Changing an antibody Fv against a Coriobacteriia response regulator

The target is a response regulator transcription factor from Coriobacteriia, possibly a single domain of it: MPHRGAYYGLTEREIDVMHLFATGRTAARVREELVISAGTVNTHALHIYQKMDVHSRQELIEKVAAADLDAMVR

The starting Fv, numbered sequentially along each chain, is: VH: QVQLVQSGAEVKKPGSSVKVSCKASGYTFTDYFIHWVRQAPGQGLEWMGWIDPAYDIIQYNEKFKGRVTITADKSTSTAYMELSSLRSEDTAVYYCARINTYDAYWGQGTTVTVSS VL: DIQMTQSPSSLSASVGDRVTITCKASQNINNRLAWYQQKPGKAPKSLISSATSLQSGVPSRFSGSGSGTDFTLTISSLQPEDFATYFCQQYGNLPYTFGQGTKVEIK

Predicted complex (target, then binder):
């Protein structure tokens, strides 16, 4: 089963944005890859940060890496 | 050594604007959010918003709807908070802070006095 | 808006005392609670995040407990440098809000 819904209650679109941010994509690249507006990227990012209890970009990267590693081990 | 150094005190008239700066040093500026918090004289703290400077992702306190603008300049590692249409109740000390789960660093504060 | 109510509003204590400050949220905020210390004329200092997680460089005599709506900050043995005002802050719901503060004074 994918981790996506188990990760902090994120929607599928929010999970897509989360992974692109964690891999160093710019906001512009995220808009292009997901074919969404700048306002939509901003809204998704805010929900991700709140739902994941993220207070820095480094915390986002760490939490995504830990979650992805756990998925691979299972 | 992480430092946040804020711009100096300001005296403003009602209806004008103020822009407070917060220069960060001692770390990679784009790796951490910057929060803005204010404190009116003799009162508690009030959260105004935060910015993720890597992407200019900004969360505002809706109380300040349309009056607050938070920005960051990556080239100078400086965050800004601008409050417009000032009222006397905006008289406060304004702080920037780099806060996460593990540590926090606060600017020295910027006193803004709004009086006619 | 979520109201954060601290108790007591002030207290007097001696060096070495165990001090307990409580913070009650008007709605469930899970563990999204932070504690701050502030001395007159100074910026706040962050003590605790996520209700129980001690911030870097904060002495181990400080501890946080609770979840949901009821939270406690404990100072196990009060030191001279701990006389200050303490605030709780919720970040579980927008806008983030602070308690009114608890002033800890020398007896």
């Amino acid at each position: 089963m994918p981790h996506r819904g188990a990760y902090y209650g994120l929607t599928e679109r929010e999970i897509d944005v989360m992974h692109l941010f964690a891999t160093g994509r710019t906001a512009a690249r995220v808009r292009e890859e997901l074919v969404i507006s700048a306002g939509t990227v901003n809204t998704h990012a805010l929900h991700i940060y709140q739902k994941m209890d993220v207070h820095s970009r480094q915390e986002l990267i760490e939490k995504v890496a830990a979650a992805d590693l756990d998925a691979m081990v299972r | 050594q992480v430092q946040l150094v804020q711009s100096g005190a300001e005296v403003k008239k009602p209806g004008s604007s103020v822009k407070v700066s917060c220069k960060a040093s001692g770390y990679t500026f784009t790796d951490y959010f910057i929060h803005w918090v204010r404190q009116a004289p003799g009162q508690g703290l009030e959260w105004m918003g935060w910015i993720d400077p890597a992407y200019d992702i900004i969360q505002y306190n809706e109380k300040f709807k349309g009056r607050v603008t938070i920005t960051a300049d990556k080239s100078t590692s400086t965050a800004y908070m601008e409050l417009s249409s000032l009222r006397s109740e905006d008289t406060a000390v304004y702080y920037c802070a780099r806060i996460n789960t593990y540590d926090a660093y606060w600017g020295q504060g910027t006193t803004v006095t709004v009086s006619s | 808006d979520i109201q954060m109510t601290q108790s007591p509003s002030s207290l007097s204590a001696s060096v070495g005392d165990r001090v307990t400050i409580t913070c009650k949220a008007s709605q469930n905020i899970n563990n999204r609670l932070a504690w701050y210390q502030q001395k007159p004329g100074k910026a706040p200092k962050s003590l605790i995040s996520s209700a129980t997680s001690l911030q870097s460089g904060v002495p181990s005599r400080f501890s946080g407990s609770g979840s949901g709506t009821d939270f406690t900050l404990t100072i196990s043995s009060l030191q001279p440098e701990d006389f200050a005002t303490y605030f709780c802050q919720q970040y579980g719901n927008l806008p983030y809000t602070f308690g009114q503060g608890t002033k800890v004074e020398i007896k």

All structures and outcomes here are computed, and none comes from measurement.

The first trial makes heavy-chain Phe33Tyr + Asn100Ser, with the starting design as the reference. Phe33 rests against target Tyr49, Val54, His55 and Ser56, and Asn100 against His55. The variant is far inferior by the score, and no reliable binding mode emerges. The added hydroxyl may be hard to bury, but either change could be responsible.

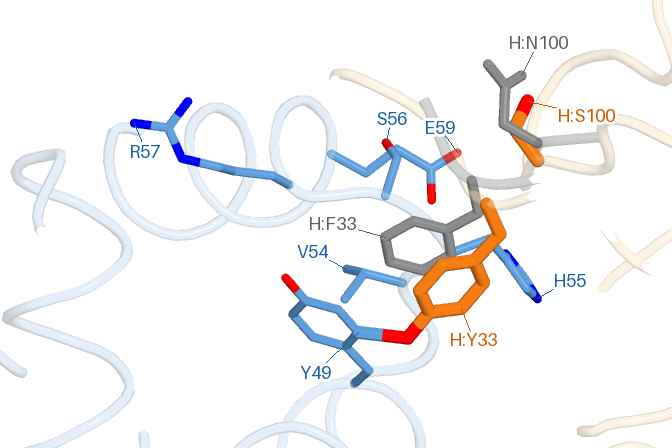
Heavy-chain Phe33Tyr + Asn100Ser near target Tyr49 and His55, with old side chains gray, new ones orange and target residues blue. Each close-up shows one of several predicted models, with close polar atoms joined by dashes; the description keeps to bonds found in a majority of the models.

Next comes heavy-chain Tyr55Arg + Ile57Asp, in CDR-H2. Tyr55 lies against target Phe21 and the stretch from Arg25 to Ala27, while Ile57 contacts target Phe21, Asn42, Ala45, Leu46 and Tyr49. Predicted affinity is much lower, and the complex cannot be modelled with confidence. Charged groups give up water reluctantly, so they probably suit this largely nonpolar surface poorly.

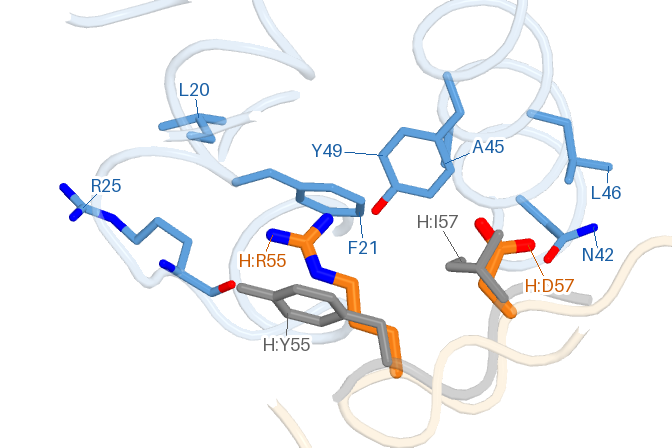
Heavy-chain Tyr55Arg + Ile57Asp near target Phe21, Arg25 and Tyr49.

Light-chain Ser50Gln alters a CDR-L2 residue that only grazes target Asp53. The change is predicted to be strongly beneficial, and the variant becomes the reference. Gln50 makes no consistent contact with the target, but light-chain Tyr96 now packs against and hydrogen-bonds to target His55. The benefit may therefore be indirect, through how the Fv sits.

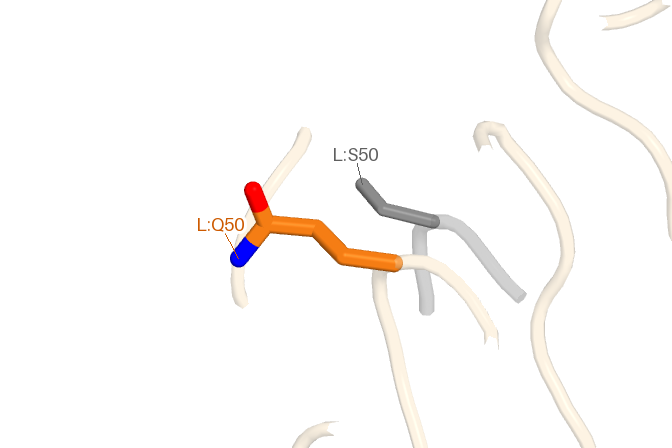
Light-chain Ser50Gln, with no target residue near enough to draw.

In heavy-chain Phe33Trp + Thr101Ser, the old ring touches target Tyr49, His55 and Ser56, and the threonine hydrogen-bonds to target Glu59 through both backbone and side chain. This pair is inferior by the score. Trp33 adds target Val54 and Ser101 keeps both bonds, so neither site shows an obvious defect. The cost may lie elsewhere, as heavy-chain Ile57 loses target Phe21 and light-chain Tyr96 stops packing against target His55.

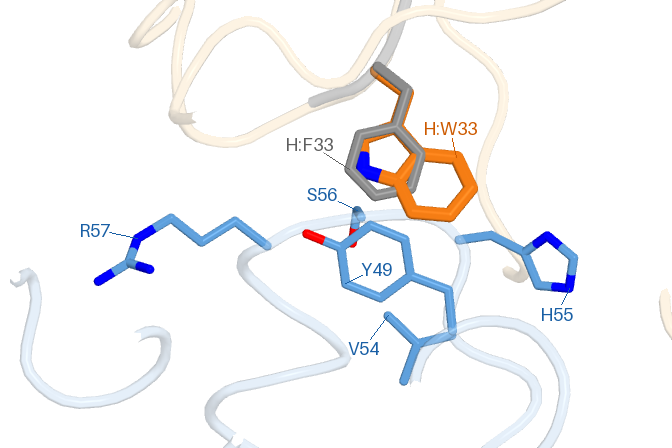
Heavy-chain Phe33Trp among target Tyr49, Val54, His55 and Ser56.

The following trial is heavy-chain Ile57Leu + Asn100Val. Ile57 nestles among target Phe21, Val41, Asn42, Ala45, Leu46 and Tyr49, and Asn100 meets target His55. Predicted affinity is far lower. With no dependable model of the complex, there are no new contacts to tell the two changes apart.

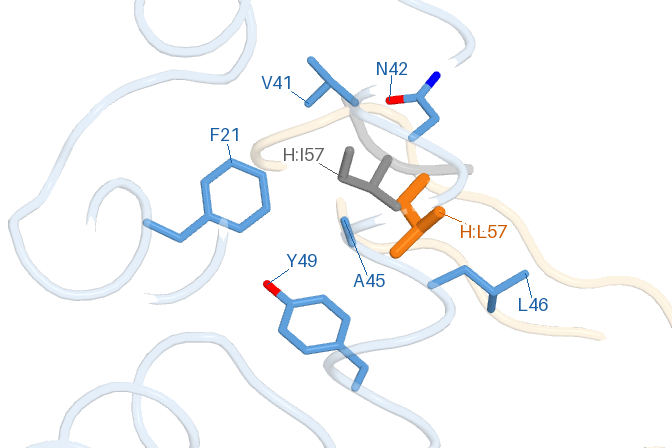
Heavy-chain Ile57Leu beside target Phe21, Ala45, Leu46 and Tyr49.

Heavy-chain Tyr32Ser + light-chain Tyr96Arg replaces two rings, the first lying on target Ser56 and the second packing against and hydrogen-bonding to target His55. The combination is predicted to be deleterious. Ser32 merely brushes target Arg57, and Arg96 keeps the hydrogen bond without the packing. Heavy-chain Asp31 also loses a backbone bond to target Gln58, so a generally looser fit seems likely.

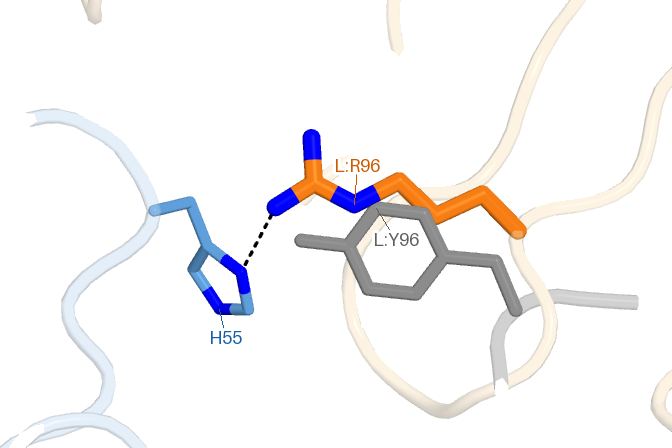
Light-chain Tyr96Arg next to target His55.

Heavy-chain Phe33Gln + Ile58His changes the ring on target Tyr49, His55 and Ser56, along with a residue whose backbone hydrogen-bonds to target Asn42. By the score, the result is greatly inferior, and its placement on the target is uncertain. Glutamine probably cannot replace a broad aromatic face, although His58 may contribute to the loss.

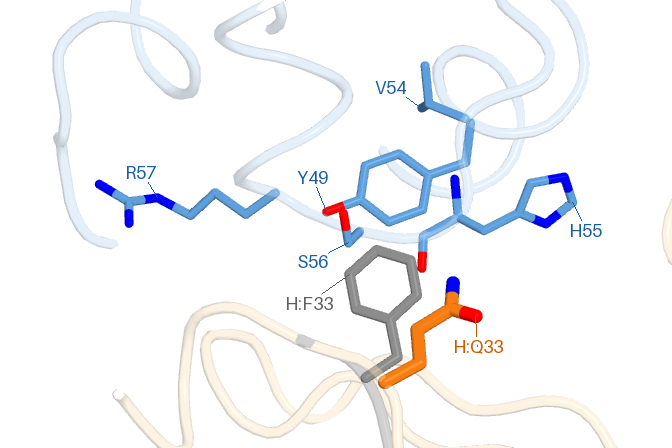
Heavy-chain Phe33Gln near target Tyr49, His55 and Ser56.

Now heavy-chain Ile57Leu is tried alone, at the site lined by target Phe21 and the helix from Val41 to Tyr49. It is predicted to be strongly deleterious. Leu57 retains target Asn42, Ala45 and Tyr49 but loses Phe21, Val41 and Leu46, and the backbone bond from heavy-chain Ile58 to target Asn42 disappears. Leucine branches one carbon farther out than isoleucine, a shape that apparently fits poorly in the loop as it stands.

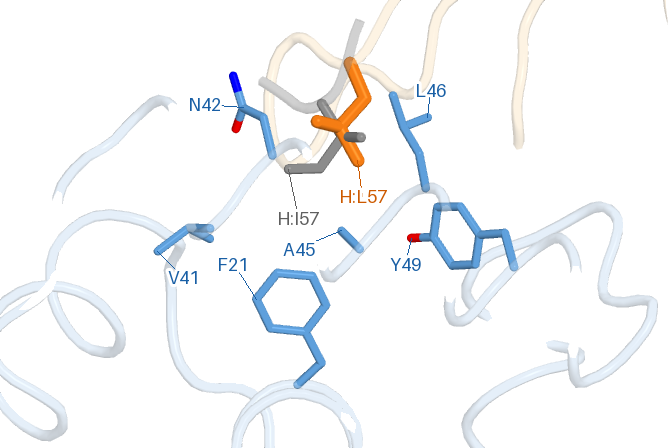
Heavy-chain Ile57Leu facing target Phe21, Val41, Asn42, Ala45, Leu46 and Tyr49.

Heavy-chain Ile58Val + Tyr102Phe trims the residue bonded to target Asn42 and removes the hydroxyl from a CDR-H3 ring lying against target Glu59. Predicted affinity is about the same, and the reference stays. Both contacts survive, presumably because one uses the backbone and the other needs only the ring.

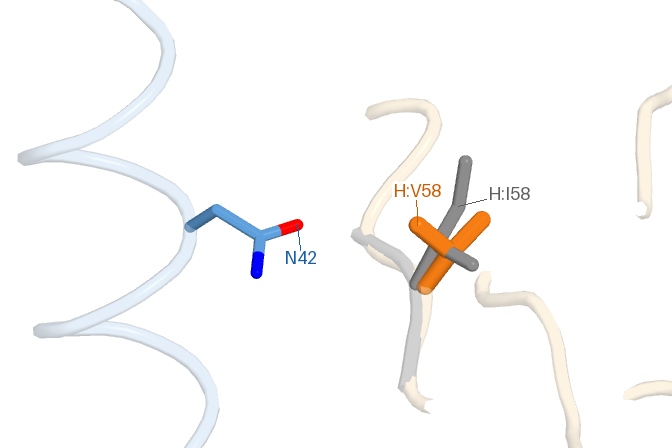
Heavy-chain Ile58Val beside target Asn42.

The next trial combines heavy-chain Tyr55Ile + Ile57Leu. Tyr55 packs along target Phe21 and Arg25 to Ala27 and hydrogen-bonds to the backbone of Phe21 and Arg25, while Ile57 sits between target Phe21 and the neighboring helix. The pair is superior by the score and becomes the reference. Ile55 contacts target Phe21, Gly24, Arg25 and Thr26 and forms a backbone bond with Ala27, and Leu57 touches target Phe21, Ala45 and Tyr49. Heavy-chain Asp52 trades its bond to target Tyr49 for a salt bridge with target Arg57. Since Leu57 alone was unfavorable, the smaller residue at 55 probably lets the loop settle differently: a change can depend on its neighbors.

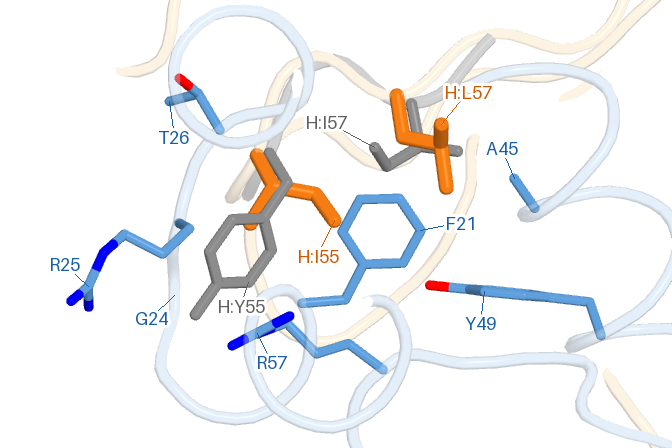
Heavy-chain Tyr55Ile + Ile57Leu near target Phe21, Arg25, Tyr49 and Arg57.

Light-chain Asn93His concerns a CDR-L3 residue that touches and hydrogen-bonds to target Gln50. It is predicted to be neutral and is not kept. Histidine makes both contacts too, suggesting that either polar side chain serves.

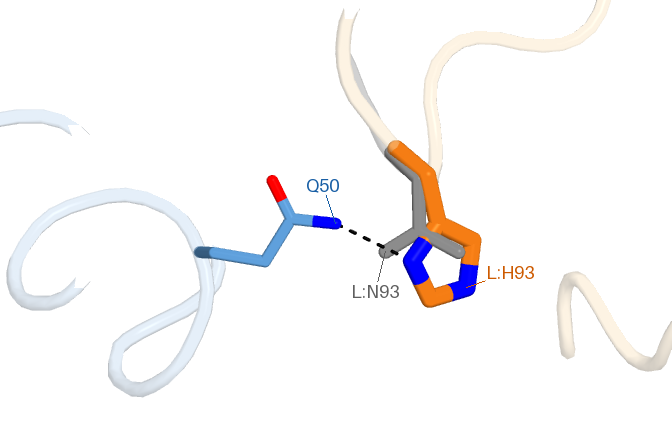
Light-chain Asn93His next to target Gln50.

In light-chain Tyr91Arg + Gly92Asp, the tyrosine lies against target His55 and bonds to it through its backbone, whereas the glycine hardly reaches target Gln50. Predicted affinity is lower. Arg91 only skims target Asp53 and His55, and Asp92 adds no firm contact. Losing the ring on His55 is a plausible cause, though replacing glycine can also strain a loop.

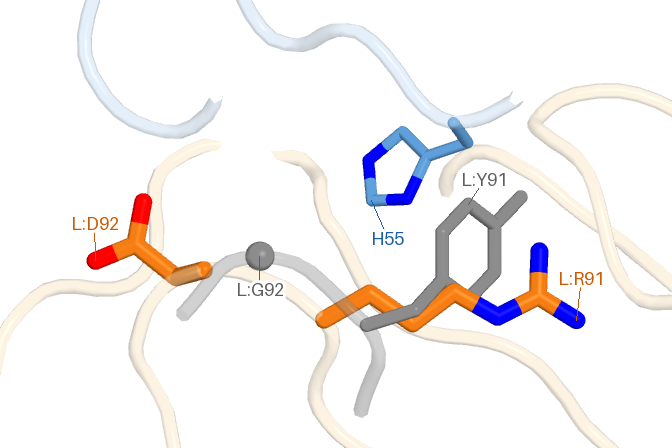
Light-chain Tyr91Arg + Gly92Asp near target His55.

Heavy-chain Ala54Glu + Ile99Thr changes an alanine set against target Arg57 and an isoleucine at the fringe of target His55. The variant proves far inferior by the score. Glu54 still touches Arg57 but forms no salt bridge, and Thr99 remains marginal. The contacts do not explain so large a loss, but they show that placing opposite charges together does not guarantee a pairing.

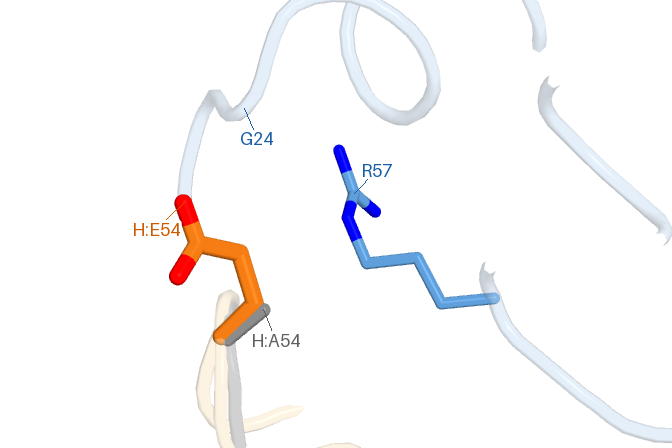
Heavy-chain Ala54Glu near target Gly24 and Arg57.

Heavy-chain Ile55Phe replaces the residue that contacts target Phe21 and Gly24 to Thr26 and bonds to the backbone of Ala27. Predicted affinity is much lower, with no trustworthy pose. A ring may be too bulky for the loop's present arrangement, and phenylalanine lacks the hydroxyl with which the original tyrosine held the target backbone.

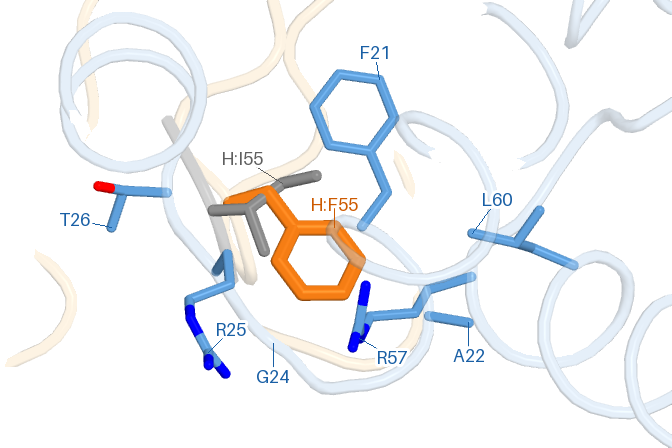
Heavy-chain Ile55Phe near target Phe21, Gly24, Arg25 and Thr26.

Heavy-chain Tyr32Gln + Phe33Trp alters adjacent CDR-H1 rings, the first on target Ser56 and the second on target Tyr49, His55, Ser56 and Arg57. This is predicted to be beneficial, and the variant takes over as the reference. Gln32 hydrogen-bonds to target Gln58, Trp33 exchanges target Arg57 for Val54, and heavy-chain Thr101 and Tyr102 gain contacts with target Glu59. Trp33 appeared earlier in an unfavorable pair, so its value may depend on context, and neither change can take the credit alone.

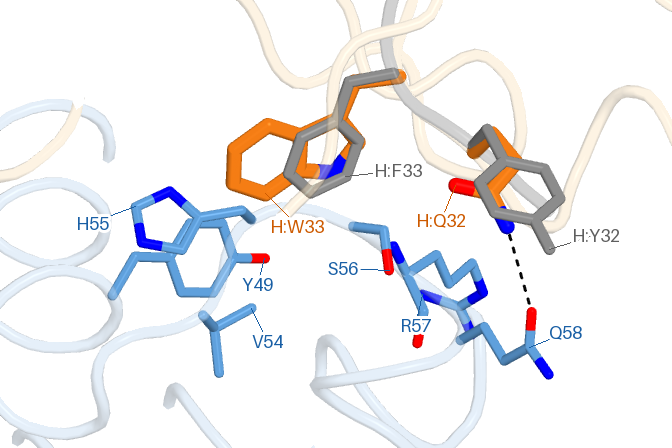
Heavy-chain Tyr32Gln + Phe33Trp beside target Tyr49, Val54, His55 and Gln58.

In heavy-chain Asp31Glu + Asn100Asp, the aspartate makes backbone bonds with target Arg57 and Gln58, while the asparagine lies just within reach of target His55, Ser56 and Glu59. The variant is inferior by the score. Both new residues make only glancing contact, heavy-chain Gln32 loses its bond to target Gln58, and the hold on target Glu59 loosens. A new negative charge near that glutamate may push the loops away.

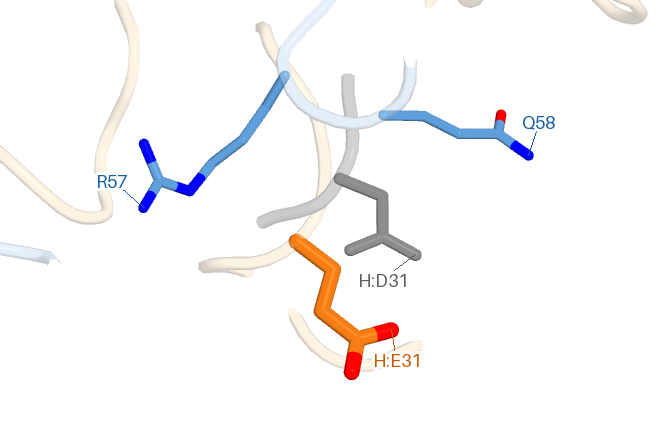
Heavy-chain Asp31Glu near target Arg57 and Gln58.

Heavy-chain Gln32Thr + light-chain Tyr96Lys replaces residues that hydrogen-bond to target Gln58 and His55, respectively. Predicted affinity is lower. Neither replacement holds a lasting contact, and heavy-chain Asp31 loses both backbone bonds. Threonine is probably too short to reach its partner, and flexible lysine may be a poor substitute for a rigid ring.

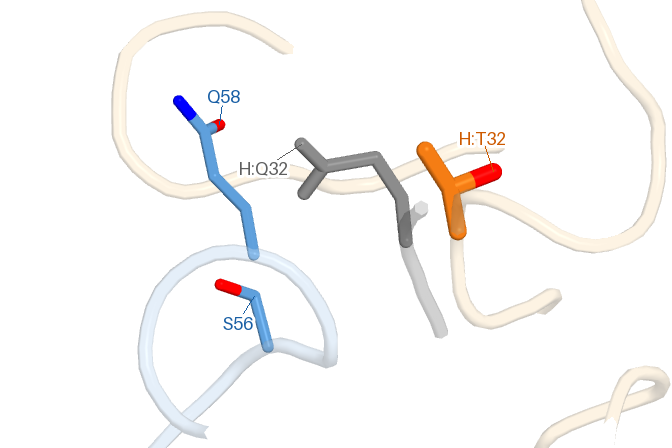
Heavy-chain Gln32Thr near target Ser56 and Gln58.

Heavy-chain Asp52Gln removes the charge from the residue salt-bridged to target Arg57. The change is predicted to be strongly deleterious. Gln52 turns to target Tyr49, packing and hydrogen-bonding there, and heavy-chain Gln59 loses its bond to the backbone of target Asn42. As a lone change, this suggests that a neutral hydrogen bond cannot replace the ion pair in this arrangement.

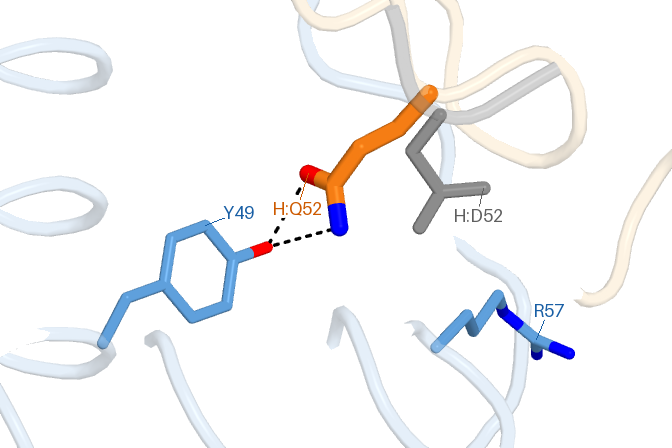
Heavy-chain Asp52Gln with target Tyr49 and Arg57.

The best design overall carries heavy-chain Tyr32Gln + Phe33Trp + Tyr55Ile + Ile57Leu and light-chain Ser50Gln. Its interface is confidently modelled, and its predicted affinity is far higher than at the start. Its sequence is: VH: QVQLVQSGAEVKKPGSSVKVSCKASGYTFTDQWIHWVRQAPGQGLEWMGWIDPAIDLIQYNEKFKGRVTITADKSTSTAYMELSSLRSEDTAVYYCARINTYDAYWGQGTTVTVSS VL: DIQMTQSPSSLSASVGDRVTITCKASQNINNRLAWYQQKPGKAPKSLISQATSLQSGVPSRFSGSGSGTDFTLTISSLQPEDFATYFCQQYGNLPYTFGQGTKVEIK

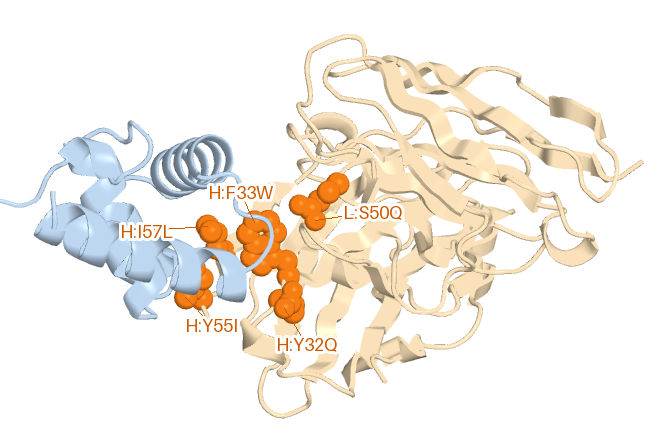
The final complex, with the target pale blue, the binder pale orange and the changed side chains as orange spheres.

The predictions favor aliphatic residues at heavy-chain 55 and 57, chosen as a pair, against target Phe21, Gly24 to Thr26, Ala45 and Tyr49. They favor tryptophan or phenylalanine at heavy-chain 33 over target Tyr49 to Ser56, and tyrosines at light-chain 91 and 96 beside target His55. Polar anchors complete the fit: heavy-chain Asp52 with target Arg57, the Asp31 backbone with target Arg57 and Gln58, Gln32 with target Gln58, and Thr101 with target Glu59. Light-chain Gln50 is favored despite making no steady contact, while heavy-chain 58 and 102 and light-chain 93 tolerate the conservative changes tried.

The clearest things to avoid, each tested singly, are heavy-chain Gln52, Phe55 beside Leu57, and Leu57 beside Tyr55. Paired changes also argue, less directly, against putting charges on the nonpolar patch or stripping away the rings around target His55.